# Mutating a minibinder against a Bacteroidota NAD kinase

A phenylalanine projects from a strand of the target, an NAD kinase from Bacteroidota, and the second helix of an 86-residue minibinder lay across its ring in the starting model. The binder's first strand paired with that same target strand, while the preceding binder loop reached a glycine-rich turn.

Target sequence: MKIAVYGQKFGKKNIPYLNQFMGYACSHSIEIHIEKSFFNILSSFEEFKNLDFPVFSHYKELTKDFSLMFTFGGDGTILSAITLIRDSGIPIVGVNTGNLGFLATFNKDVFIQKIDQIFNRKLHIMPRSLLCLETSITNHYKFFNFALNEIVILRKETVSMITIDAYIDNEFLTSYWADGLIISTPTGSTGYSLSCGGPIISPDNNNFVLTPISPHNLFSRPLIISDHQKIHLKIHSRVKSYSLSMDTRLTFLNKENELYIQKAPFYIYLLQEGKNTYYKTLREKLLWGMDQRN

Starting binder: SALEELLAPFNDPDLTARVSDAVNALFRRAAGADPDDDRNVVAYVQAPDSLFEFRAAGDRIRIDLDGRLVAYATLEDDGSFRVRLV

Folding the sequences together gives this model.
């Protein structure tokens, strides 16, 4: 059995849990591969000074014989990990090192308690849909043109607004007069889209939501569409430049004013601790001002 | 300037503005960062036949061109930034 390990940060408090994980893997003849930047972070600790595992640095090294990827961090670590996983189908086990996440759902104690079930894949695996973006830039540089949470089109600060003509399955929908537009997956519905008035959508739904950012139109509303529908956007800005993001990956486009967005031809797969972890996360993250004793 | 020197070979009149947008966007996100938020933002700027990548690296912005480190940007006290070539 071969597994991948990734993280972006590591705190000294988590050393005992990582040692238990590595001890389990070694005692079961499980081959561990560690992403290079995370390997370097771990090696900075005296406890891991002589760490001797294979290292990988590129998505092409994550071959089909990898069974799982373990991420140590929050939801942001998983959003970064998808650029390594891509269309490989390797399931992700998200171990949070702090607060419960929507993606990083195993706390470190539960992770250790359930380590046998995780390695034996006795837990539910949830497929998560992605958005696929097409522009000339994505075709030219083999750019990772997918988003797990959302694609965001946003005006530059130097202009007062942006105009986005939206078409769904080649039929004109509307012209958005706004600061921007969010196209979100169900996974992303608890992120930026929610902050802009979009609905919360359970990750097992097959839809996308279009959520305008600070719209100037009086009756502009979030719109849910089927995830089998294709979105075509025509972007108009006074300076002919705008920002585009796919999750945490940001770019600034000039002269590329037509965007094509649809469901990706692959899924990201997440191991879940249990069926009710999602509603627990909703209570803890979205009801932050409320005491959990209630 | 070091930024002008880095970008001159591309002959792209909008490139300086787009690179400045990317660097400033990353500094703004760093200034507003929640220490519990582990989302790392990466910015990209397309140049003719090449791609710039911008990442936070401590208090600086690391600038890569086609996968190779070429510069760092640092924030000045007046809110501008300075580029240093590698």
């Amino acid at each position: 059995m071969k597994i991948a390990v990734y993280g972006q940060k590591f705190g000294k408090k988590n050393i005992p849990y990582l040692n238990q994980f590595m001890g389990y893997a070694c005692s079961h003849s499980i081959e561990i591969h560690i992403e290079k930047s995370f390997f370097n972070i771990l090696s900075s600790f005296e406890e891991f000074k002589n760490l001797d595992f294979p290292v990988f640095s590129h998505y092409k090294e994550l071959t089909k014989d990898f069974s799982l990827m373990f991420t140590f961090g929050g939801d942001g670590t998983i959003l970064s990990a998808i650029t390594l996983i891509r269309d490989s189908g390797i399931p992700i086990v998200g171990v949070n090192t702090g607060n419960l996440g929507f993606l990083a759902t195993f706390n470190k104690d539960v992770f250790i308690q359930k380590i046998d079930q995780i390695f034996n894949r006795k837990l539910h695996i949830m497929p998560r849909s992605l958005l696929c973006l097409e522009t000339s830039i994505t075709n030219h540089y083999k750019f990772f043109n997918f988003a797990l949470n959302e694609i965001v089109i946003l005006r530059k600060e130097t202009v007062s607004m942006i105009t986005i003509d939206a078409y769904i399955d080649n039929e004109f929908l509307t012209s958005y007069w706004a600061d921007g537009l969010i196209i979100s997956t169900p996974t992303g519905s608890t992120g930026y889209s929610l902050s802009c008035g979009g609905p919360i959508i359970s990750p097992d739904n097959n839809n996308f939501v279009l959520t305008p950012i600070s719209p100037h139109n009086l009756f502009s509303r979030p719109l849910i569409i089927s995830d089998h529908q294709k979105i075509h956007l025509k972007i108009h800005s006074r300076v002919k430049s705008y920002s585009l993001s796919m999750d945490t990956r940001l770019t600034f486009l000039n002269k590329e004013n037509e965007l094509y967005i649809q469901k990706a031809p692959f899924y990201i797969y997440l191991l879940q601790e249990g069926k009710n972890t999602y509603y627990k996360t909703l209570r803890e993250k979205l009801l932050w001002g409320m005491d959990q004793r209630n | 300037s070091a930024l002008e020197e880095l970008l001159a070979p591309f002959n792209d009149p909008d490139l300086t503005a787009r690179v400045s947008d990317a660097v400033n966007a990353l500094f703004r996100r760093a200034a507003g960062a929640d220490p519990d938020d582990d989302r790392n933002v990466v910015a990209y700027v397309q140049a003719p036949d090449s791609l710039f990548e911008f990442r936070a690296a401590g208090d600086r912005i690391r600038i890569d061109l086609d996968g190779r480190l070429v510069a760092y940007a640092t924030l000045e006290d007046d809110g501008s930034f300075r580029v240093r070539l590698v």

All structures and outcomes described here were predicted by computation, and none was checked at the bench. Each trial was compared with the parent sequence, meaning the best design up to that point.

## Trial 1: Asp21→Leu

Binder Asp21, on helix 2, formed a salt bridge with target Lys156 and rested against target Phe252. By prediction, the Asp21→Leu variant should bind far less tightly than the parent sequence, and it was dropped. No reliable binding pose emerged. Leucine could plausibly still cover the ring, but it cannot pair with a lysine, so the missing charge was the likely cause.

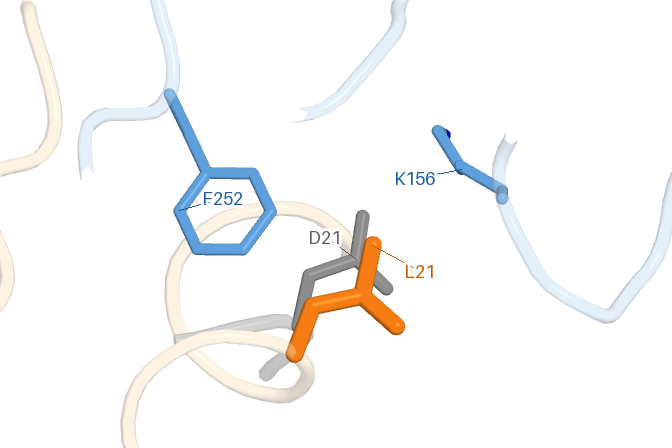
Asp21→Leu, with the old side chain in gray, the new one in orange, and target Lys156 and Phe252 in blue. These views use one predicted model apiece and draw its polar contacts as dashes; the text follows the consensus of the predictions, so the two can differ.

## Trial 2: Ser50→Ala

Binder Ser50, in strand 2, made a backbone hydrogen bond to target Tyr141. With alanine there, the complex was predicted to be about as stable as before, so the parent sequence stayed. Ala50 had no persistent target contact, and binder Ala22 came off target Phe252, suggesting that neither interaction contributed much.

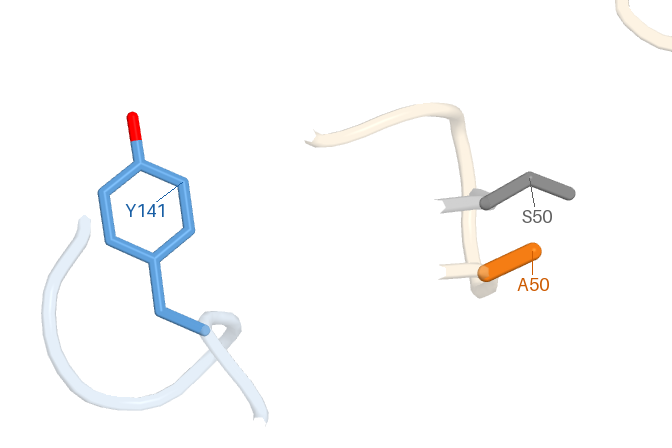
Ser50→Ala beside target Tyr141.

## Trial 3: Asp21→Lys

This mutation reversed the charge of binder Asp21, the partner of target Lys156 and neighbor of Phe252. Asp21→Lys seemed to diminish predicted affinity sharply and was discarded. The binder could not be placed with confidence, probably because an attraction to Lys156 had become a repulsion.

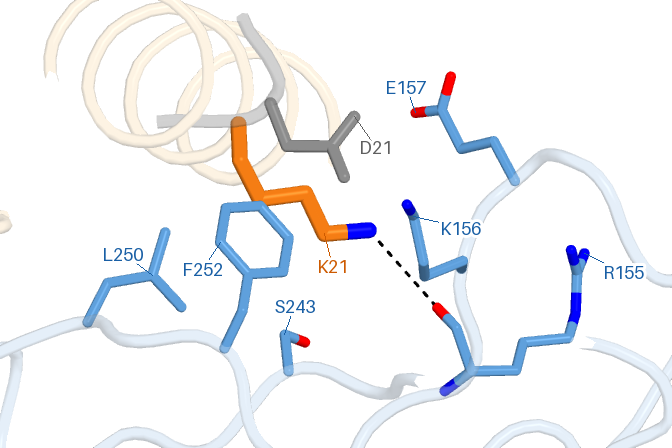
Asp21→Lys among target residues including Arg155, Lys156, Glu157 and Phe252.

## Trial 4: Val42→Phe + Val45→Tyr

In binder strand 1, Val42 exchanged backbone hydrogen bonds with target Thr248 and Leu250, while Val45 only grazed target Thr251. The prediction placed the double mutant far below the parent sequence, which was retained. There was no trustworthy pose to inspect. The new rings may have crowded the strand pairing, but the effect could not be assigned to either one.

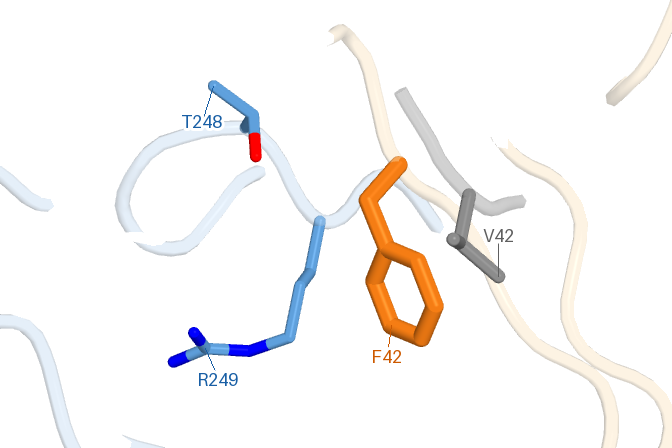
Val42→Phe with target Thr248 and Arg249.

## Trial 5: Asn40→Tyr + Gln46→Met

Binder loop residue Asn40 lay against target Gln8 and hydrogen-bonded to it, with its backbone bonded to Thr248. Binder Gln46, in strand 1, touched target Ile137 and Tyr141. The computed consequence of replacing both was essentially preserved binding, and neither mutation was kept.

Tyr40 now met target Ser245 and Leu250, and Met46 met Phe143. Elsewhere, binder Asp38 lost its contacts with target Gln8 and Gly76, while binder Asp14 gained a salt bridge to Lys240. Gains and losses may have roughly canceled.

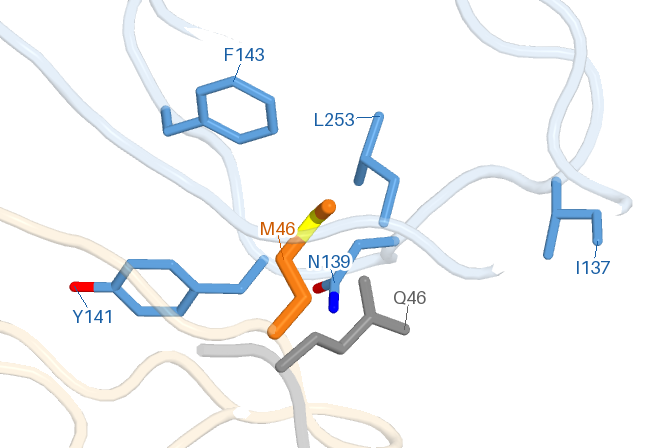
Gln46→Met near target Ile137, Tyr141 and Phe143.

## Trial 6: Val42→Tyr + Leu51→Tyr

Binder Val42 paired with the backbone of target Thr248 and Leu250, and binder Leu51, in strand 2, leaned on target Tyr141. The double tyrosine variant performed on par with the parent sequence in the model and was not carried forward. Tyr42 kept the pairing and lay against target Arg249, while Tyr51 reached both Tyr141 and Phe143. Binder Gln46 lost touch with Tyr141, which perhaps offset the added packing.

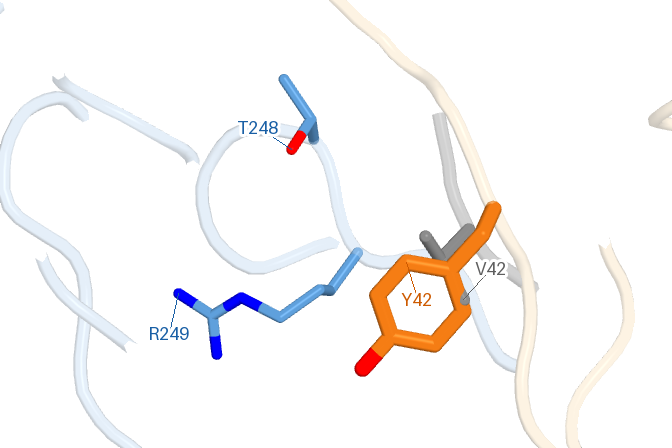
Val42→Tyr next to target Thr248 and Arg249.

## Trial 7: Asp49→Phe

Binder Asp49, in the loop between strands 1 and 2, hydrogen-bonded through its backbone to target Tyr141. The Asp49→Phe variant was expected to bind about as well as the parent sequence, which stayed in place. Phe49 lost that bond and merely brushed target His140, so its ring apparently found little surface to bury.

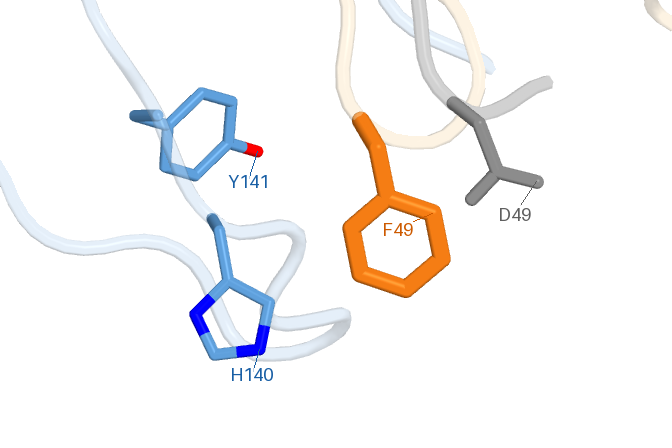
Asp49→Phe with target His140 and Tyr141.

## Trial 8: Asp21→Ala

Here binder Asp21, which contacted target Lys156 and Phe252, was trimmed to a methyl side chain. With this mutation the complex was predicted to be far less stable, and the variant was set aside. Again no dependable pose was found. Small, hydrophobic and positive replacements had all fared badly, which pointed to loss of the carboxylate as the shared cause.

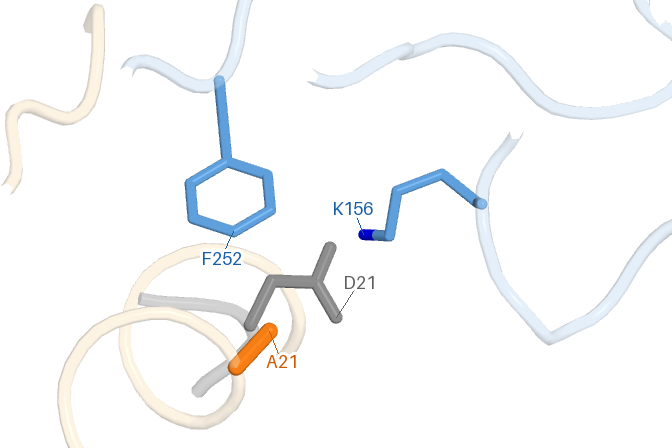
Asp21→Ala facing target Lys156 and Phe252.

## Trial 9: Val41→Ile

Binder Val41, just before strand 1, made only glancing contact with target Thr248 and Leu250. Val41→Ile seemed to leave modelled affinity intact and was not adopted. Ile41 settled against Thr248, and binder Asp14 traded its hydrogen bond with target Asn254 for a salt bridge with Lys240. The extra carbon presumably buried too little to matter.

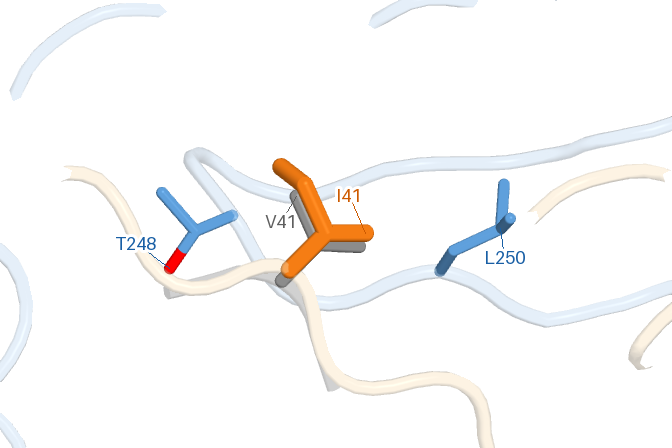
Val41→Ile beside target Thr248 and Leu250.

## Trial 10: Asp38→Met + Arg39→Pro

Binder Asp38 sat in the target's glycine-rich turn, hydrogen-bonding to the backbone of Gly74, Gly76 and Thr77, to the Thr77 side chain and, through its own backbone, to Gln8. Its loop neighbor Arg39 rested on target Gly76 and Thr248. The calculation ranked the double mutant far below the parent sequence, and it was dropped.

Neither new residue held on to the target, and binder Tyr44 lost target Phe143. A carboxylate suits the exposed amides at the start of a helix, and methionine cannot replace it there. Proline may also have distorted the loop, so the two effects could not be separated.

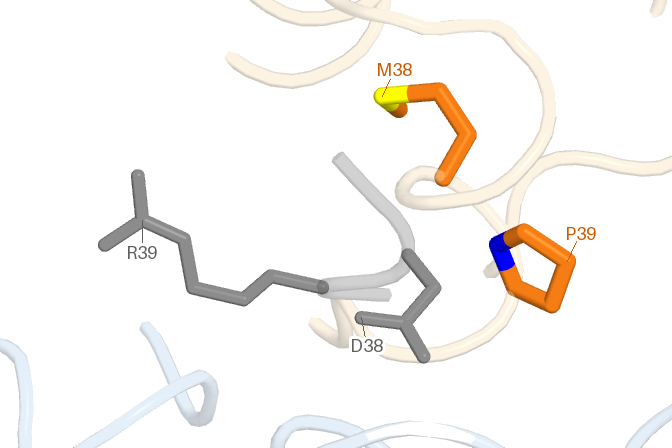
Asp38→Met + Arg39→Pro, with the old binder superimposed on the new pose and no target residue near enough to draw.

## Trial 11: Arg39→Ile

Binder Arg39, lying against target Gly76 and Thr248, was now changed alone. The predicted consequence of Arg39→Ile was strengthened binding, and the variant became the parent sequence.

Ile39 retained only the Thr248 contact. Binder Asp14 switched from target Asn254 to Lys240, but neutral variants had done that too. The contacts did not explain the gain, though a compact, branched side chain may have steadied the loop beside Asp38.

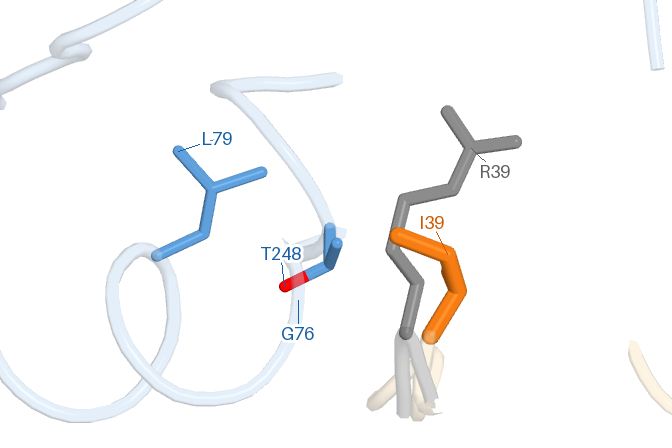
Arg39→Ile with target Gly76, Leu79 and Thr248.

## Trial 12: Val23→Ile

Binder Val23, on helix 2, had no lasting contact with the target. In the prediction, Val23→Ile performed level with the parent sequence and was not kept. Ile23 likewise stayed clear of the interface, and new contacts from binder Asp49 and Leu51 to target Lys142 brought no evident benefit.

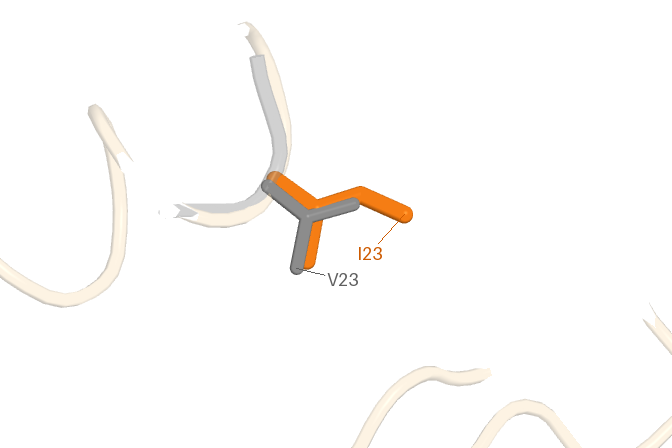
Val23→Ile, with no target residue close enough to show.

## Trial 13: Arg29→Ile + Val42→Tyr

Binder Arg29, on helix 2, skimmed target Leu250, while binder Val42 made its backbone bonds to Thr248 and Leu250. The variant was expected to bind less tightly than the parent sequence and was rejected.

Ile29 remained marginal, and Tyr42 again lay on target Arg249. Binder Asp38 lost target Gln8 and Gly76, although trial 5 had tolerated the same loss. Because Tyr42 had been part of a neutral pair in trial 6, Ile29 was the likelier culprit, but neither was tested alone.

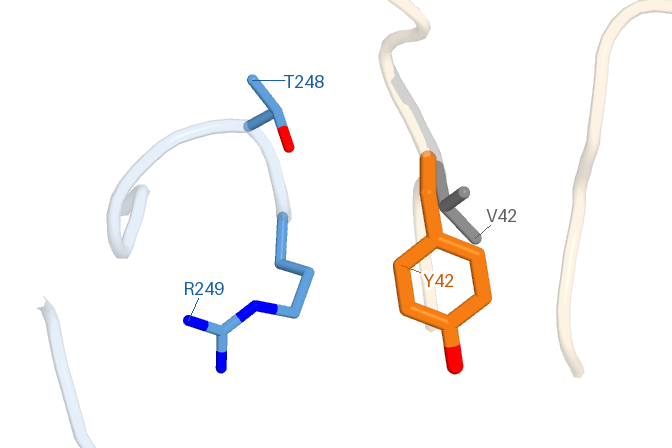
Val42→Tyr alongside target Thr248 and Arg249.

## Trial 14: Ala17→Glu + Asp37→Ser

Binder Ala17, on helix 2, made no consistent target contact, and binder loop residue Asp37 formed a backbone hydrogen bond to target Lys9. With both mutations, the complex was predicted to be more stable, and they joined Ile39 in the parent sequence.

Glu17 formed a salt bridge with target Lys156, one helical turn from binder Asp21. Ser37 kept the bond to Lys9, and binder Leu51 picked up target Lys142. A second acid beside Lys156 offered the simplest explanation, although a contribution from Ser37 could not be excluded.

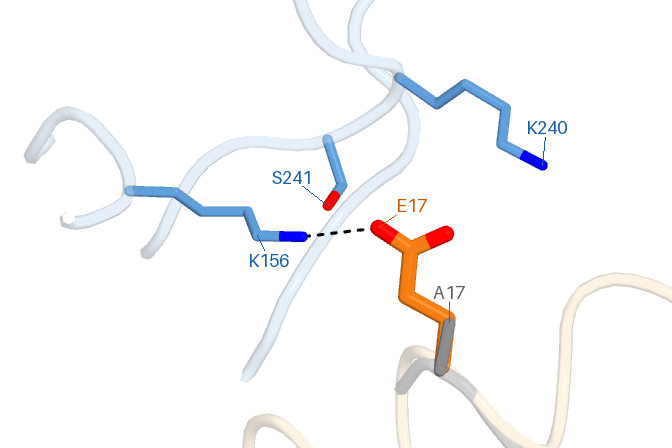
Ala17→Glu with target Lys156, Lys240 and Ser241.

## Trial 15: Val41→Ile

In the new parent sequence, binder Val41 only just reached target Thr248. Val41→Ile appeared to leave computed affinity about unchanged, so valine stayed. As in trial 9, isoleucine made fuller contact with Thr248, which apparently added little in either background.

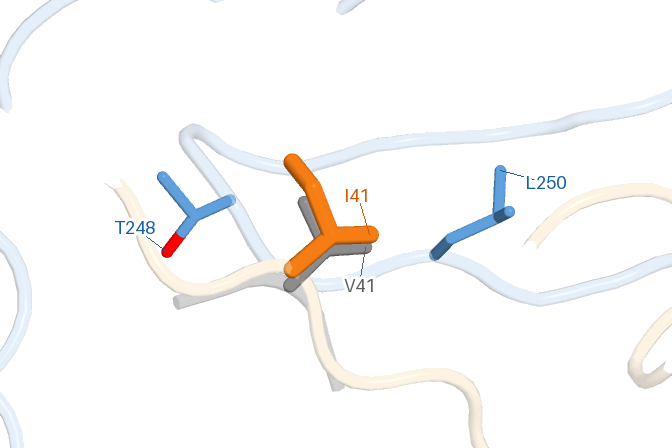
Val41→Ile near target Thr248 and Leu250.

## Trial 16: Val42→Trp

Binder Val42 still engaged target Thr248 and Leu250 through its backbone. The Val42→Trp variant was predicted to perform better against the target than the parent sequence, and it was kept.

Trp42 preserved the pairing and lay against target Arg249. Binder Arg18 and Tyr44 gained packing with target Leu253 and Leu250, respectively, and binder Asn40 regained its hydrogen bond to Gln8. An indole is a good cation–π partner for arginine. Tyrosine had reached Arg249 without a net gain, so either the larger ring mattered or the accompanying mutations had masked a benefit.

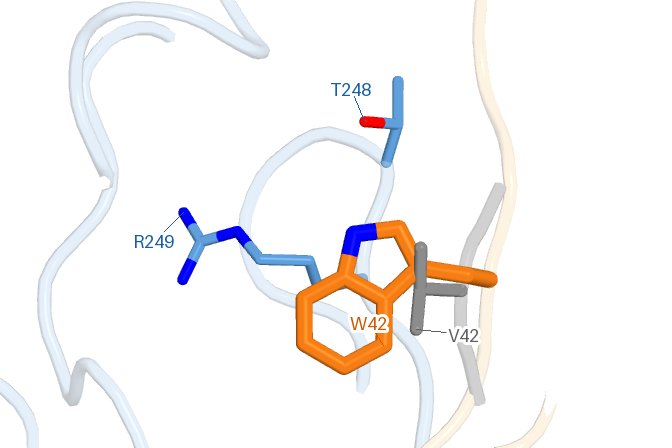
Val42→Trp beside target Thr248 and Arg249.

## The final design and what the target favors

The best design came from trial 16 and carried Ala17→Glu + Asp37→Ser + Arg39→Ile + Val42→Trp. It ranked far above the start, with a confidently predicted interface.

Final binder: SALEELLAPFNDPDLTERVSDAVNALFRRAAGADPDSDINVWAYVQAPDSLFEFRAAGDRIRIDLDGRLVAYATLEDDGSFRVRLV

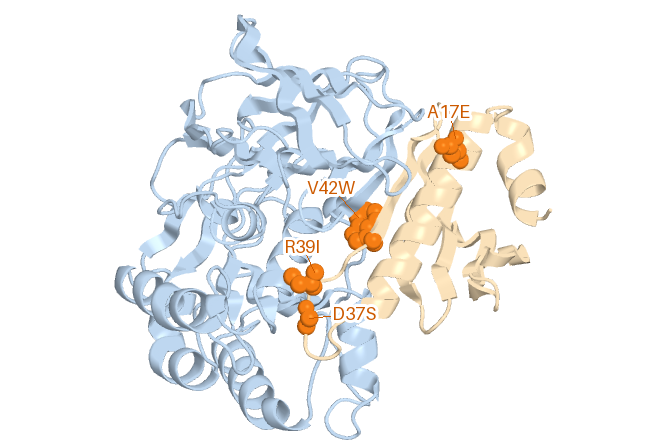
The final complex, with the target in pale blue, the binder in pale orange and the side chains that differ from the start as orange spheres.

The predictions favor acidic side chains facing target Lys156. The evidence is strongest for binder Asp21, with Glu17 a probable reinforcement, on a helix that also covers target Phe252. They favor keeping binder Asp38 in the glycine-rich turn, although it was only changed as part of a pair, and they prefer isoleucine to arginine at position 39. Along strand 1, they favor backbone pairing from binder positions 42 and 44 to target Thr248 and Leu250, with tryptophan at 42 against Arg249.

The models argue against removing or reversing the charge at binder position 21, and against the combinations Met38 with Pro39, Phe42 with Tyr45, and Ile29 with Tyr42. Larger or more hydrophobic side chains at binder positions 23, 40, 41, 46, 49 and 51 brought no predicted gain in the variants tried, so extra contact alone is a poor guide at this site.